# Side-chain substitutions in a minibinder directed at Smc

The target is a sequence from the bacterial chromosome partition protein Smc: MFDELFSSVPRSAAERASKLERLAEIQDELERLIDVRKRLMERLARMRSELEGHRRESLDIRMRTMELVNRIRRRLRESPGSSITPEEERMLAELEAWQQRLERDITDLEQRVKVAAFEAESLEATLNELREQADAIAAELEQEEGFSEKH

The starting design is a minibinder of 73 residues: MTREERLREFEEKFKEFFGMYPEEMILRDSPLTEAELQAVRLYGRFKSGDPERFEGMTPEEIKEELVRELEEE

A model of the two together, with the target as the first chain:
Amino acid sequence: MFDELFSSVPRSAAERASKLERLAEIQDELERLIDVRKRLMERLARMRSELEGHRRESLDIRMRTMELVNRIRRRLRESPGSSITPEEERMLAELEAWQQRLERDITDLEQRVKVAAFEAESLEATLNELREQADAIAAELEQEEGFSEKH
Amino acid sequence: MTREERLREFEEKFKEFFGMYPEEMILRDSPLTEAELQAVRLYGRFKSGDPERFEGMTPEEIKEELVRELEEE
Repeated sequence: MFDELFSSVPRSAAERASKLERLAEIQDELERLIDVRKRLMERLARMRSELEGHRRESLDIRMRTMELVNRIRRRLRESPGSSITPEEERMLAELEAWQQRLERDITDLEQRVKVAAFEAESLEATLNELREQADAIAAELEQEEGFSEKH
Repeated sequence: MTREERLREFEEKFKEFFGMYPEEMILRDSPLTEAELQAVRLYGRFKSGDPERFEGMTPEEIKEELVRELEEE
């Protein structure tokens, strides 16, 4: 026992120890990246929820605009010779400005969601590669143990 | 999978998501949008294998380095 601490470690034992160390390193990296994925997916979910909220608001503004336009058209038909009032013009302009701001916000958020989704896809691919590497090392270790016990 | 095969898959996914390959986006003569900058930064980090690559760099510095790298290839 004590004498063996200063002997050359058998080559197969040293190789096995190296594989165990590599496997532990991969497993540590997997744990870290799984946490990164969790945080990314939480951020992505929040952005998608915000985007859905903006889209619903955009639909609401479009409906309000259509209702106002229809009300104005009806009034003009019922009162020949009348025209759009300054107040009606102001209300339409405010709705239009609001819609334009919201459309810019939606476009910006859509782009940010796209990048985050791409990042998530890339991270998943990396995780799959690491899992495959870990599985391969584990399989090698099992094979080596089985052969050694058989002898 | 080989490193080259992984890079190729990344580039195809990049095109799928952004409508052009990373090289096309990087070599364009126009400024990158904020989203495009984030995308090419992810590409450069993946290609080099360094997840902290470009830390502390400005958008212009990142683009210039990516352009230089592609032209040297």

The site is a helical stretch of the target in which nonpolar Val115, Ala117 and Phe118 lie among polar Gln111 and Ser122 and charged Lys114, Glu119, Glu121 and Glu129. The binder meets it with its first and third helices. Below, every residue numbered above 100 is the target's, and all others are the binder's.

All complexes described here are models, and the binding outcomes drawn from them are predictions, not measurements. Each round alters the best design so far, called the incumbent, and substitutions carry forward only when the variant displaces it.

## Round 1: tyrosine in place of Phe18

Given tyrosine here, the variant is expected to fall far short of the incumbent in binding. Phe18, in the first helix, rests against the target's Lys114, Val115 and Phe118, whereas the variant finds no reliable placement. The added hydroxyl may be crowded, or buried without a partner.

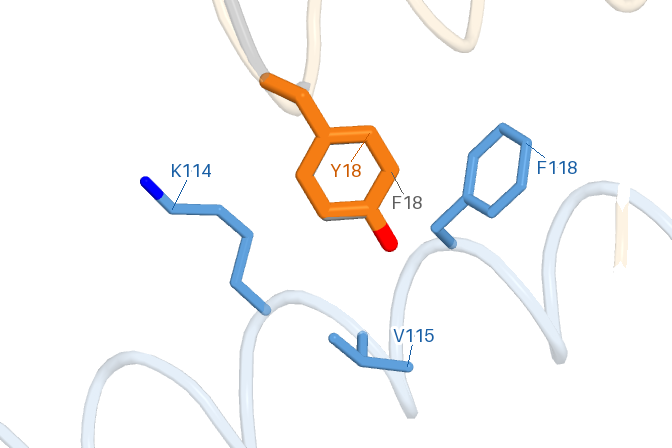
Tyrosine in place of Phe18 (old side chain gray, new orange), overlaid on the earlier pose beside target Lys114, Val115 and Phe118 (blue). In every panel, a dashed line is a polar contact in that particular model; the discussion ignores those that don't recur across predictions.

## Round 2: tyrosine in place of Phe46

For this variant, we would expect weaker binding than the incumbent's. Phe46, in the third helix, only grazes the target's Ser122 and Thr126. Both could in principle hydrogen-bond to tyrosine, yet the modelled complex becomes uncertain, a result these slight contacts do not explain.

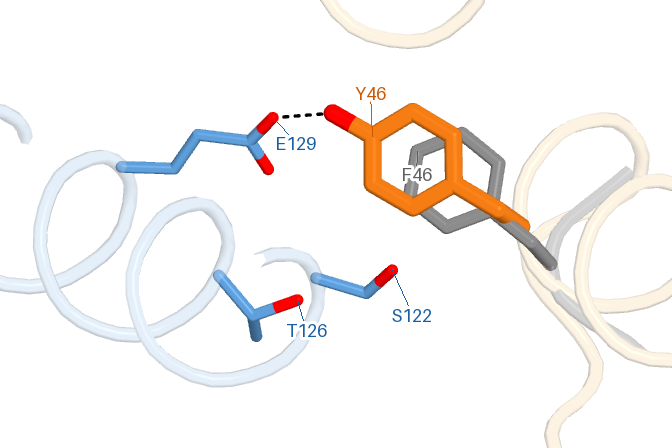
Tyrosine in place of Phe46, near target Ser122, Thr126 and Glu129.

## Round 3: valine in place of Phe10, methionine in place of Phe18

This variant is predicted to associate far less readily than the incumbent, with no dependable arrangement on the target. Both original rings contact Phe118, and Phe10 also reaches Ser122. The replacements remain hydrophobic, so lost size or shape may be responsible, at either position.

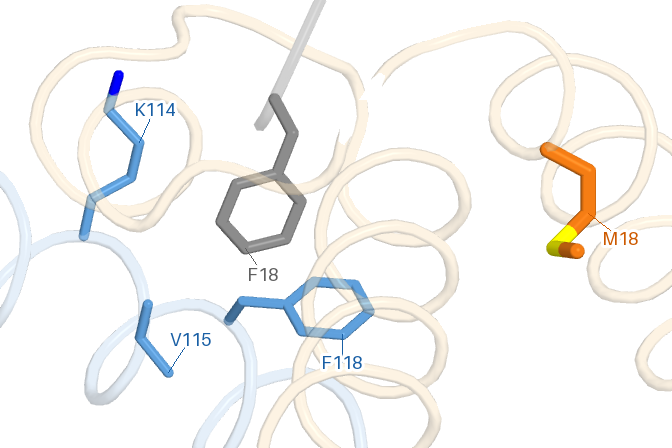
Methionine in place of Phe18, overlaid on the earlier pose beside target Lys114, Val115 and Phe118.

## Round 4: asparagine in place of Arg6, valine in place of Phe17 and Phe18

Given these substitutions, binding is expected to fall well below the incumbent's. Arg6 forms a salt bridge with Glu129, Phe17 lies against Ala117, Phe118 and Glu121, and Phe18 adjoins it. Removing the charge and both rings leaves no credible complex, though their separate costs are unknown.

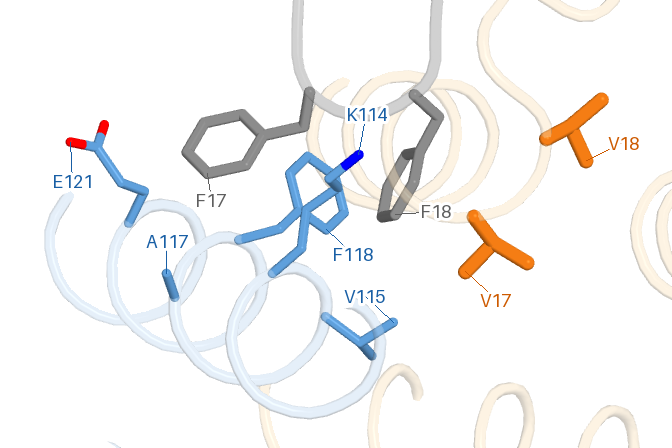
Valines in place of Phe17 and Phe18, overlaid on the earlier pose with target Lys114, Val115, Ala117, Phe118 and Glu121.

## Round 5: tyrosine in place of Phe17

For this variant, we would expect stronger binding than the incumbent's. The ring keeps its contacts with Ala117, Phe118 and Glu121 and adds a hydrogen bond to Glu121. A hydroxyl probably suits this position because a carboxylate lies within reach. Tyr17 is carried forward.

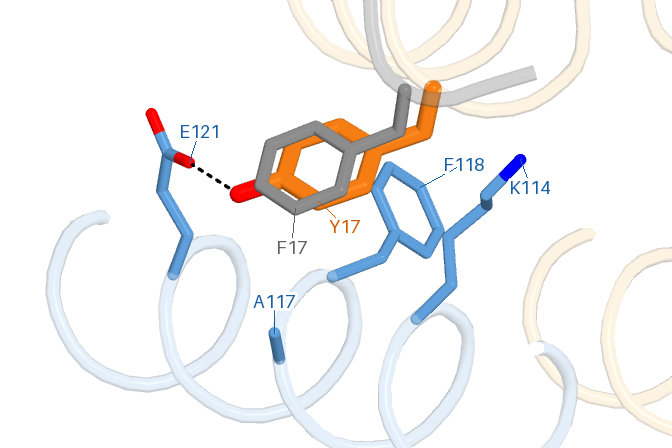
Tyrosine in place of Phe17, with target Lys114, Ala117, Phe118 and Glu121.

## Round 6: glutamate in place of Phe18 and Ala39

The variant is predicted to associate much less readily than the incumbent, and its placement is unresolved. Phe18 covers Val115 and Phe118, while Ala39, in the third helix, skims Val115. Carboxylates beside this nonpolar patch would plausibly be costly to strip of water.

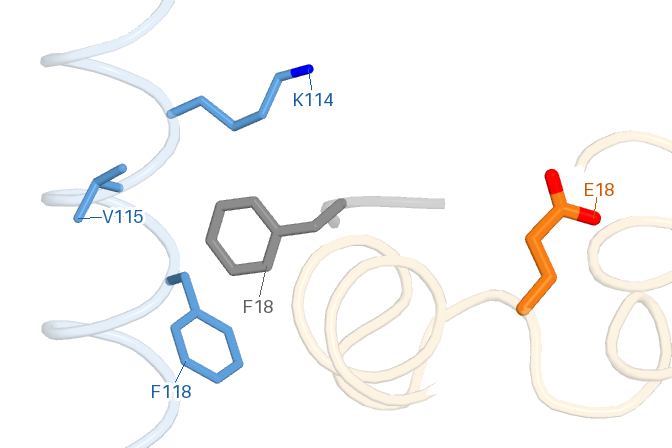
Glutamate in place of Phe18, overlaid on the earlier pose beside target Lys114, Val115 and Phe118.

## Round 7: phenylalanine in place of Met1, leucine in place of Tyr17, arginine in place of Phe18

Given this combination, the variant is expected to trail the incumbent by a wide margin, and no convincing complex emerges. Met1, in a loop, only brushes Glu129. The likelier causes are the loss of both rings and the bond to Glu121, and a positive charge introduced near Lys114.

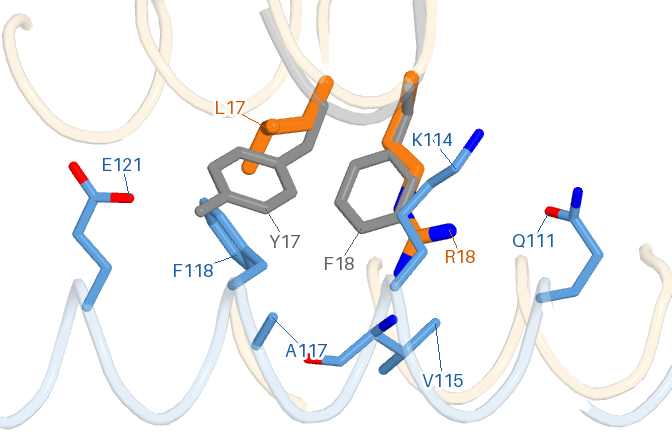
Leucine in place of Tyr17 and arginine in place of Phe18, overlaid on the earlier pose along the target from Gln111 to Glu121.

## Round 8: glycine in place of Tyr17

Here we would expect far weaker binding than the incumbent's, and the model settles on no clear arrangement. Glycine can neither cover Ala117 and Phe118 nor offer Glu121 a hydroxyl, and it may also loosen the first helix.

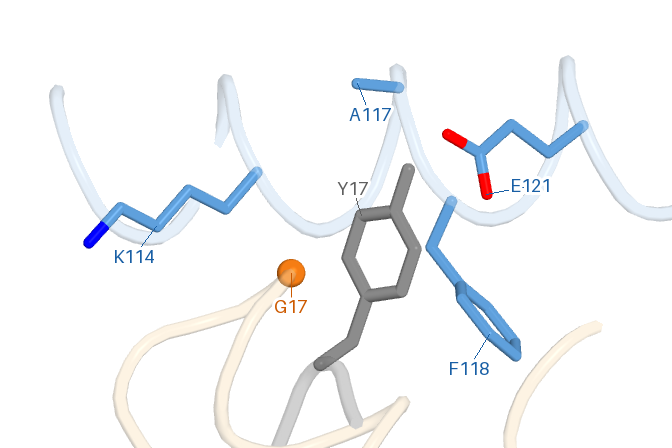
Glycine in place of Tyr17, with target Lys114, Ala117, Phe118 and Glu121.

## Round 9: asparagine in place of Arg6, valine in place of Tyr17

This variant is predicted to associate far less readily than the incumbent. Arg6 lies against Glu129 and Tyr17 spans Ala117 to Glu121, but with the shorter residues the complex is poorly defined. Phe18 is intact, so its ring alone appears insufficient.

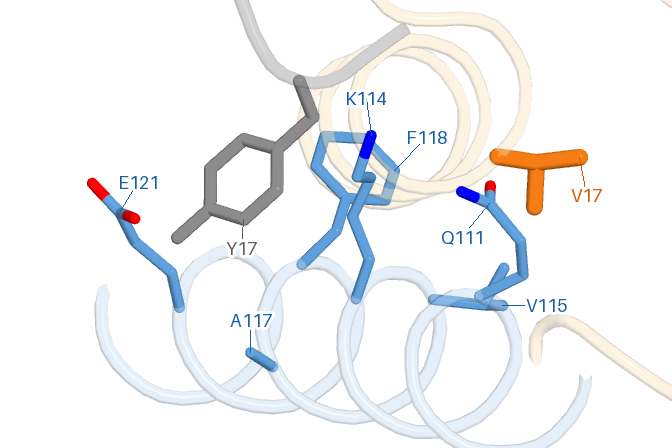
Valine in place of Tyr17, overlaid on the earlier pose along the target from Gln111 to Glu121.

## Round 10: valine in place of Leu42

Given valine here, the variant is expected to fall short of the incumbent. This third-helix position still contacts Phe118 and Glu119, and the binder's Gln38 now settles against Val115. The smaller side chain may simply fill the space less completely.

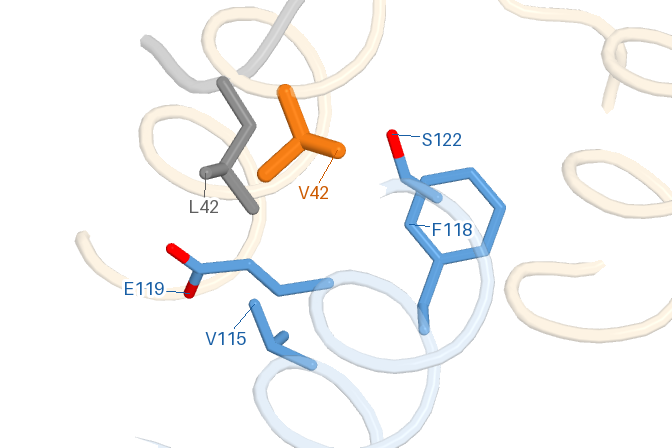
Valine in place of Leu42, with target Val115, Phe118, Glu119 and Ser122.

## Round 11: asparagine in place of Leu42

For this variant, we would expect much weaker binding than the incumbent's. Leucine's contacts with Phe118 and Glu119 give way to an uncertain complex. Asparagine is roughly leucine's shape, which suggests that polarity is unwelcome beside the target's ring.

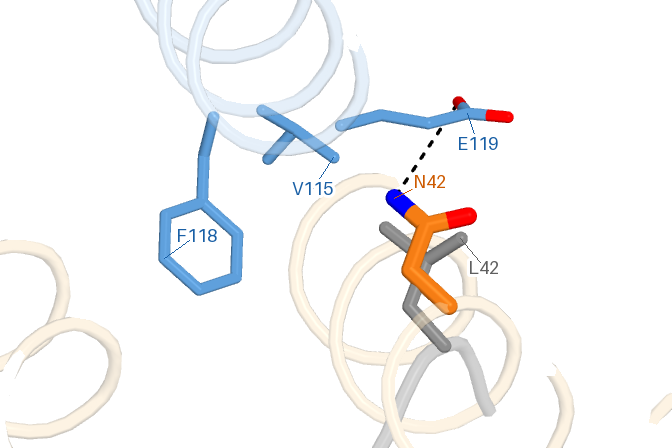
Asparagine in place of Leu42, with target Val115, Phe118 and Glu119.

## Round 12: arginine in place of Met1, lysine in place of Gln38, leucine in place of Phe46

The variant is predicted to associate much less readily than the incumbent and cannot be placed reliably. The original residues only graze the target: Met1 at Glu129, Gln38 at Val115, and Phe46 at Ser122 and Thr126. Such light contacts do not explain the loss.

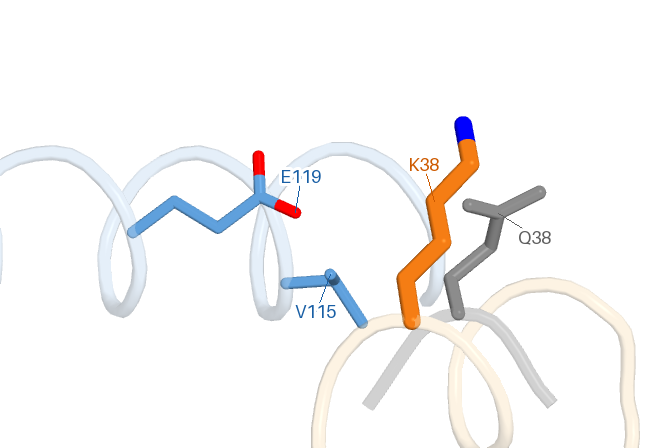
Lysine in place of Gln38, near target Val115 and Glu119.

## Round 13: histidine in place of Lys13, leucine in place of Ala35

Given this pair, binding is expected to fall far below the incumbent's, with no trustworthy placement. Histidine, shorter and mostly neutral, is unlikely to reproduce Lys13's salt bridge with Glu121. Leucine may also crowd Gln111 and Val115, which Ala35 just reaches.

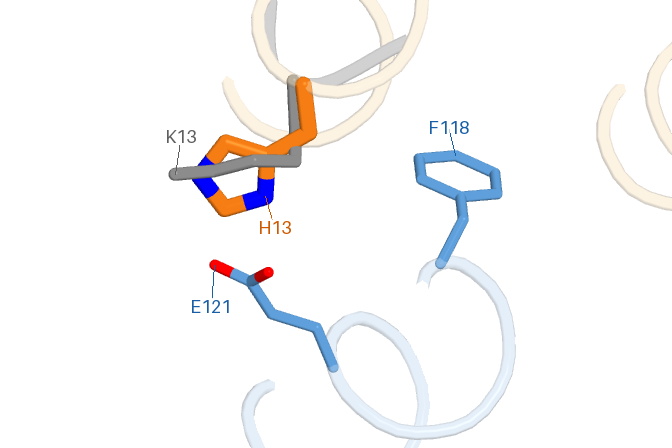
Histidine in place of Lys13, overlaid on the earlier pose beside target Phe118 and Glu121.

## Round 14: isoleucine in place of Leu42, threonine in place of Ser48

For this variant, we would expect stronger binding than the incumbent's. Ile42 retains the contacts with Phe118 and Glu119, while position 48 has no persistent target contact before or after. Gln38 closes on Val115 and Phe46 on Ala125, although Lys13 loses its salt bridge. Isoleucine may reseat the third helix while preserving leucine's bulk, but its effect is not isolated. Both substitutions are carried forward.

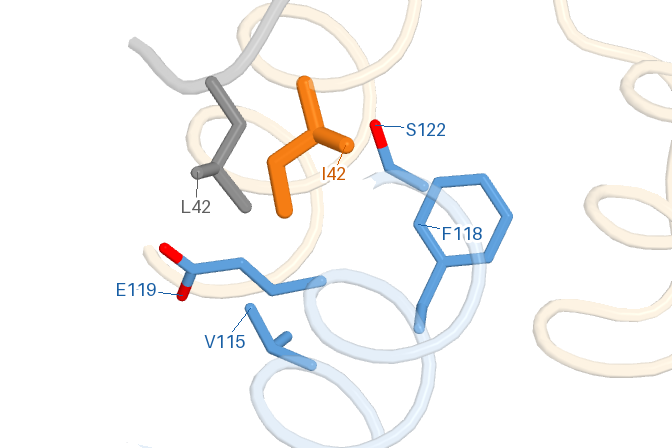
Isoleucine in place of Leu42, with target Val115, Phe118, Glu119 and Ser122.

## Round 15: arginine in place of Phe10, leucine in place of Phe14, phenylalanine in place of Tyr17

This variant is predicted to associate far less readily than the incumbent, without a well-defined complex. All three original rings contact Phe118. A charge at position 10 and less bulk at 14 plausibly disrupt that enclosure, while position 17 keeps its ring but can no longer hydrogen-bond to Glu121.

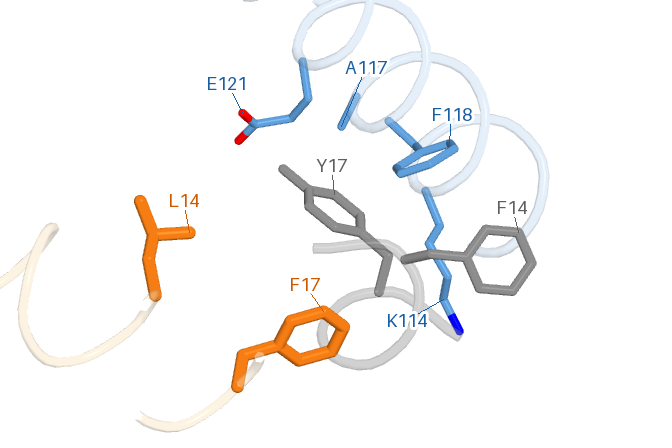
Phenylalanine in place of Tyr17 and leucine in place of Phe14, overlaid on the earlier pose with target Lys114, Ala117, Phe118 and Glu121.

## Round 16: lysine in place of Arg6, glutamine in place of Phe18, methionine in place of Ala39

Given these substitutions, the variant is expected to fall far short of the incumbent, and its position is uncertain. Lysine preserves the charge near Glu129, but glutamine replaces the ring over Val115 and Phe118, and methionine adds bulk where Ala39 skims Phe118. Round 1 makes position 18 a likely contributor.

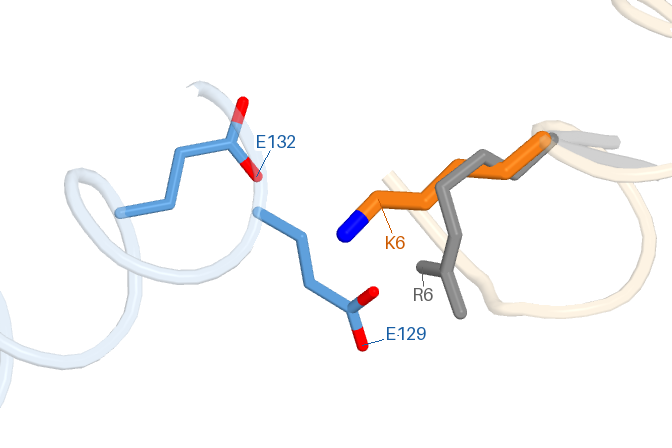
Lysine in place of Arg6, overlaid on the earlier pose beside target Glu129 and Glu132.

## Round 17: methionine in place of Phe10, phenylalanine in place of Tyr17, asparagine in place of Gln38

For this variant, we would expect stronger binding than the incumbent's. Met10 preserves the contacts with Phe118 and Ser122. Phe17 still lies against Lys114, Ala117, Phe118 and Glu121, without the hydrogen bond, and Asn38 draws back from Val115. Meanwhile Lys13 regains its salt bridge with Glu121 and Phe46 meets Ser122, perhaps compensating. No single substitution can be credited, and all three are carried forward.

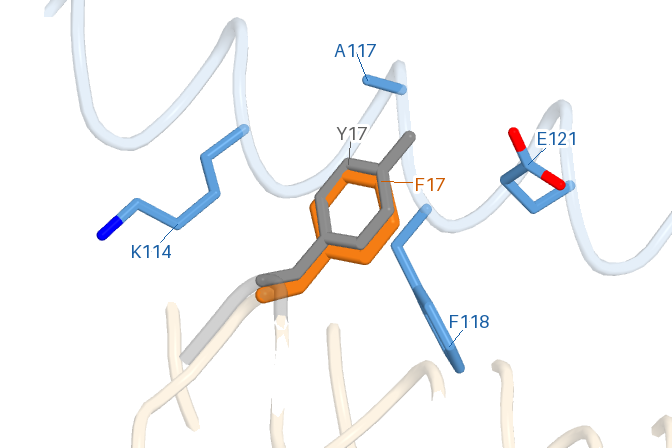
Phenylalanine in place of Tyr17, with target Lys114, Ala117, Phe118 and Glu121.

## Round 18: phenylalanine in place of Met10, alanine in place of Leu27

The variant is predicted to associate far less readily than the incumbent. Phe10 reaches Phe118 and Ser122 as methionine does, but Lys13 parts from Glu121 and Phe17 from Lys114. Position 27, in the second helix, makes no lasting target contact in either form. Since earlier incumbents accommodate Phe10, weakened packing within the binder is a possible cause, as is the stiffer ring.

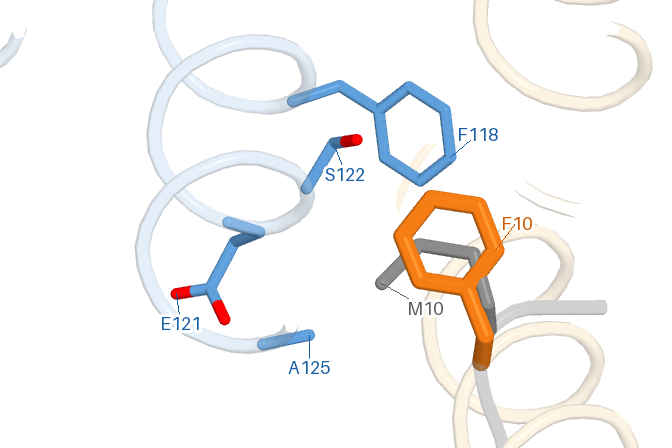
Phenylalanine in place of Met10, with target Phe118, Glu121, Ser122 and Ala125.

## The final design

The best design overall comes from round 17: MTREERLREMEEKFKEFFGMYPEEMILRDSPLTEAELNAVRIYGRFKTGDPERFEGMTPEEIKEELVRELEEE

It differs from the start by Met10, Asn38, Ile42 and Thr48, and is predicted to bind far better, through a confidently modelled interface.

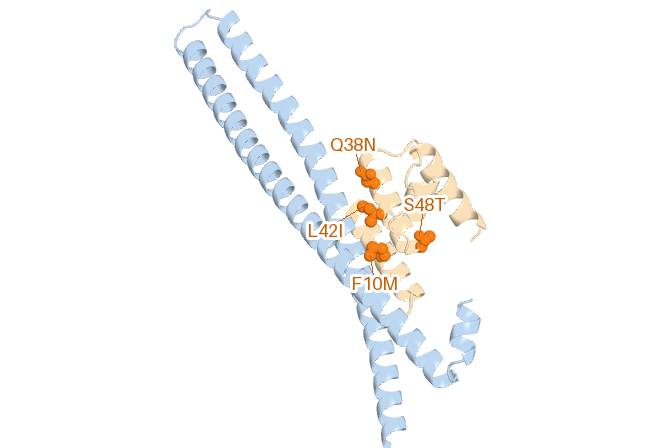
The final complex, with the target pale blue, the binder pale orange and side chains that differ from the start as orange spheres.

## What the target asks of a binder

The predictions favor a hydrophobic enclosure of the target's Phe118, built from binder positions 10, 14, 17, 18 and 42. They favor phenylalanine at 18, where even tyrosine fares badly, and an aromatic ring at 17, whose hydroxyl helps in one setting but is dispensable in another. Position 42 suits a nonpolar side chain the size of isoleucine or leucine. Methionine or phenylalanine can serve at 10, and phenylalanine at 14, though neither position is varied alone.

Around this core, the favored design sets Phe46 against Ser122 and Ala125 and meets the target's acidic residues with complementary groups: Lys13 pairs with Glu121, Arg6 lies along Glu129 and pairs with Glu132, and the Met1 backbone hydrogen-bonds to Glu132. The predictions argue against small or charged replacements in the core, polar groups at 18 or 42, and tyrosine at 46.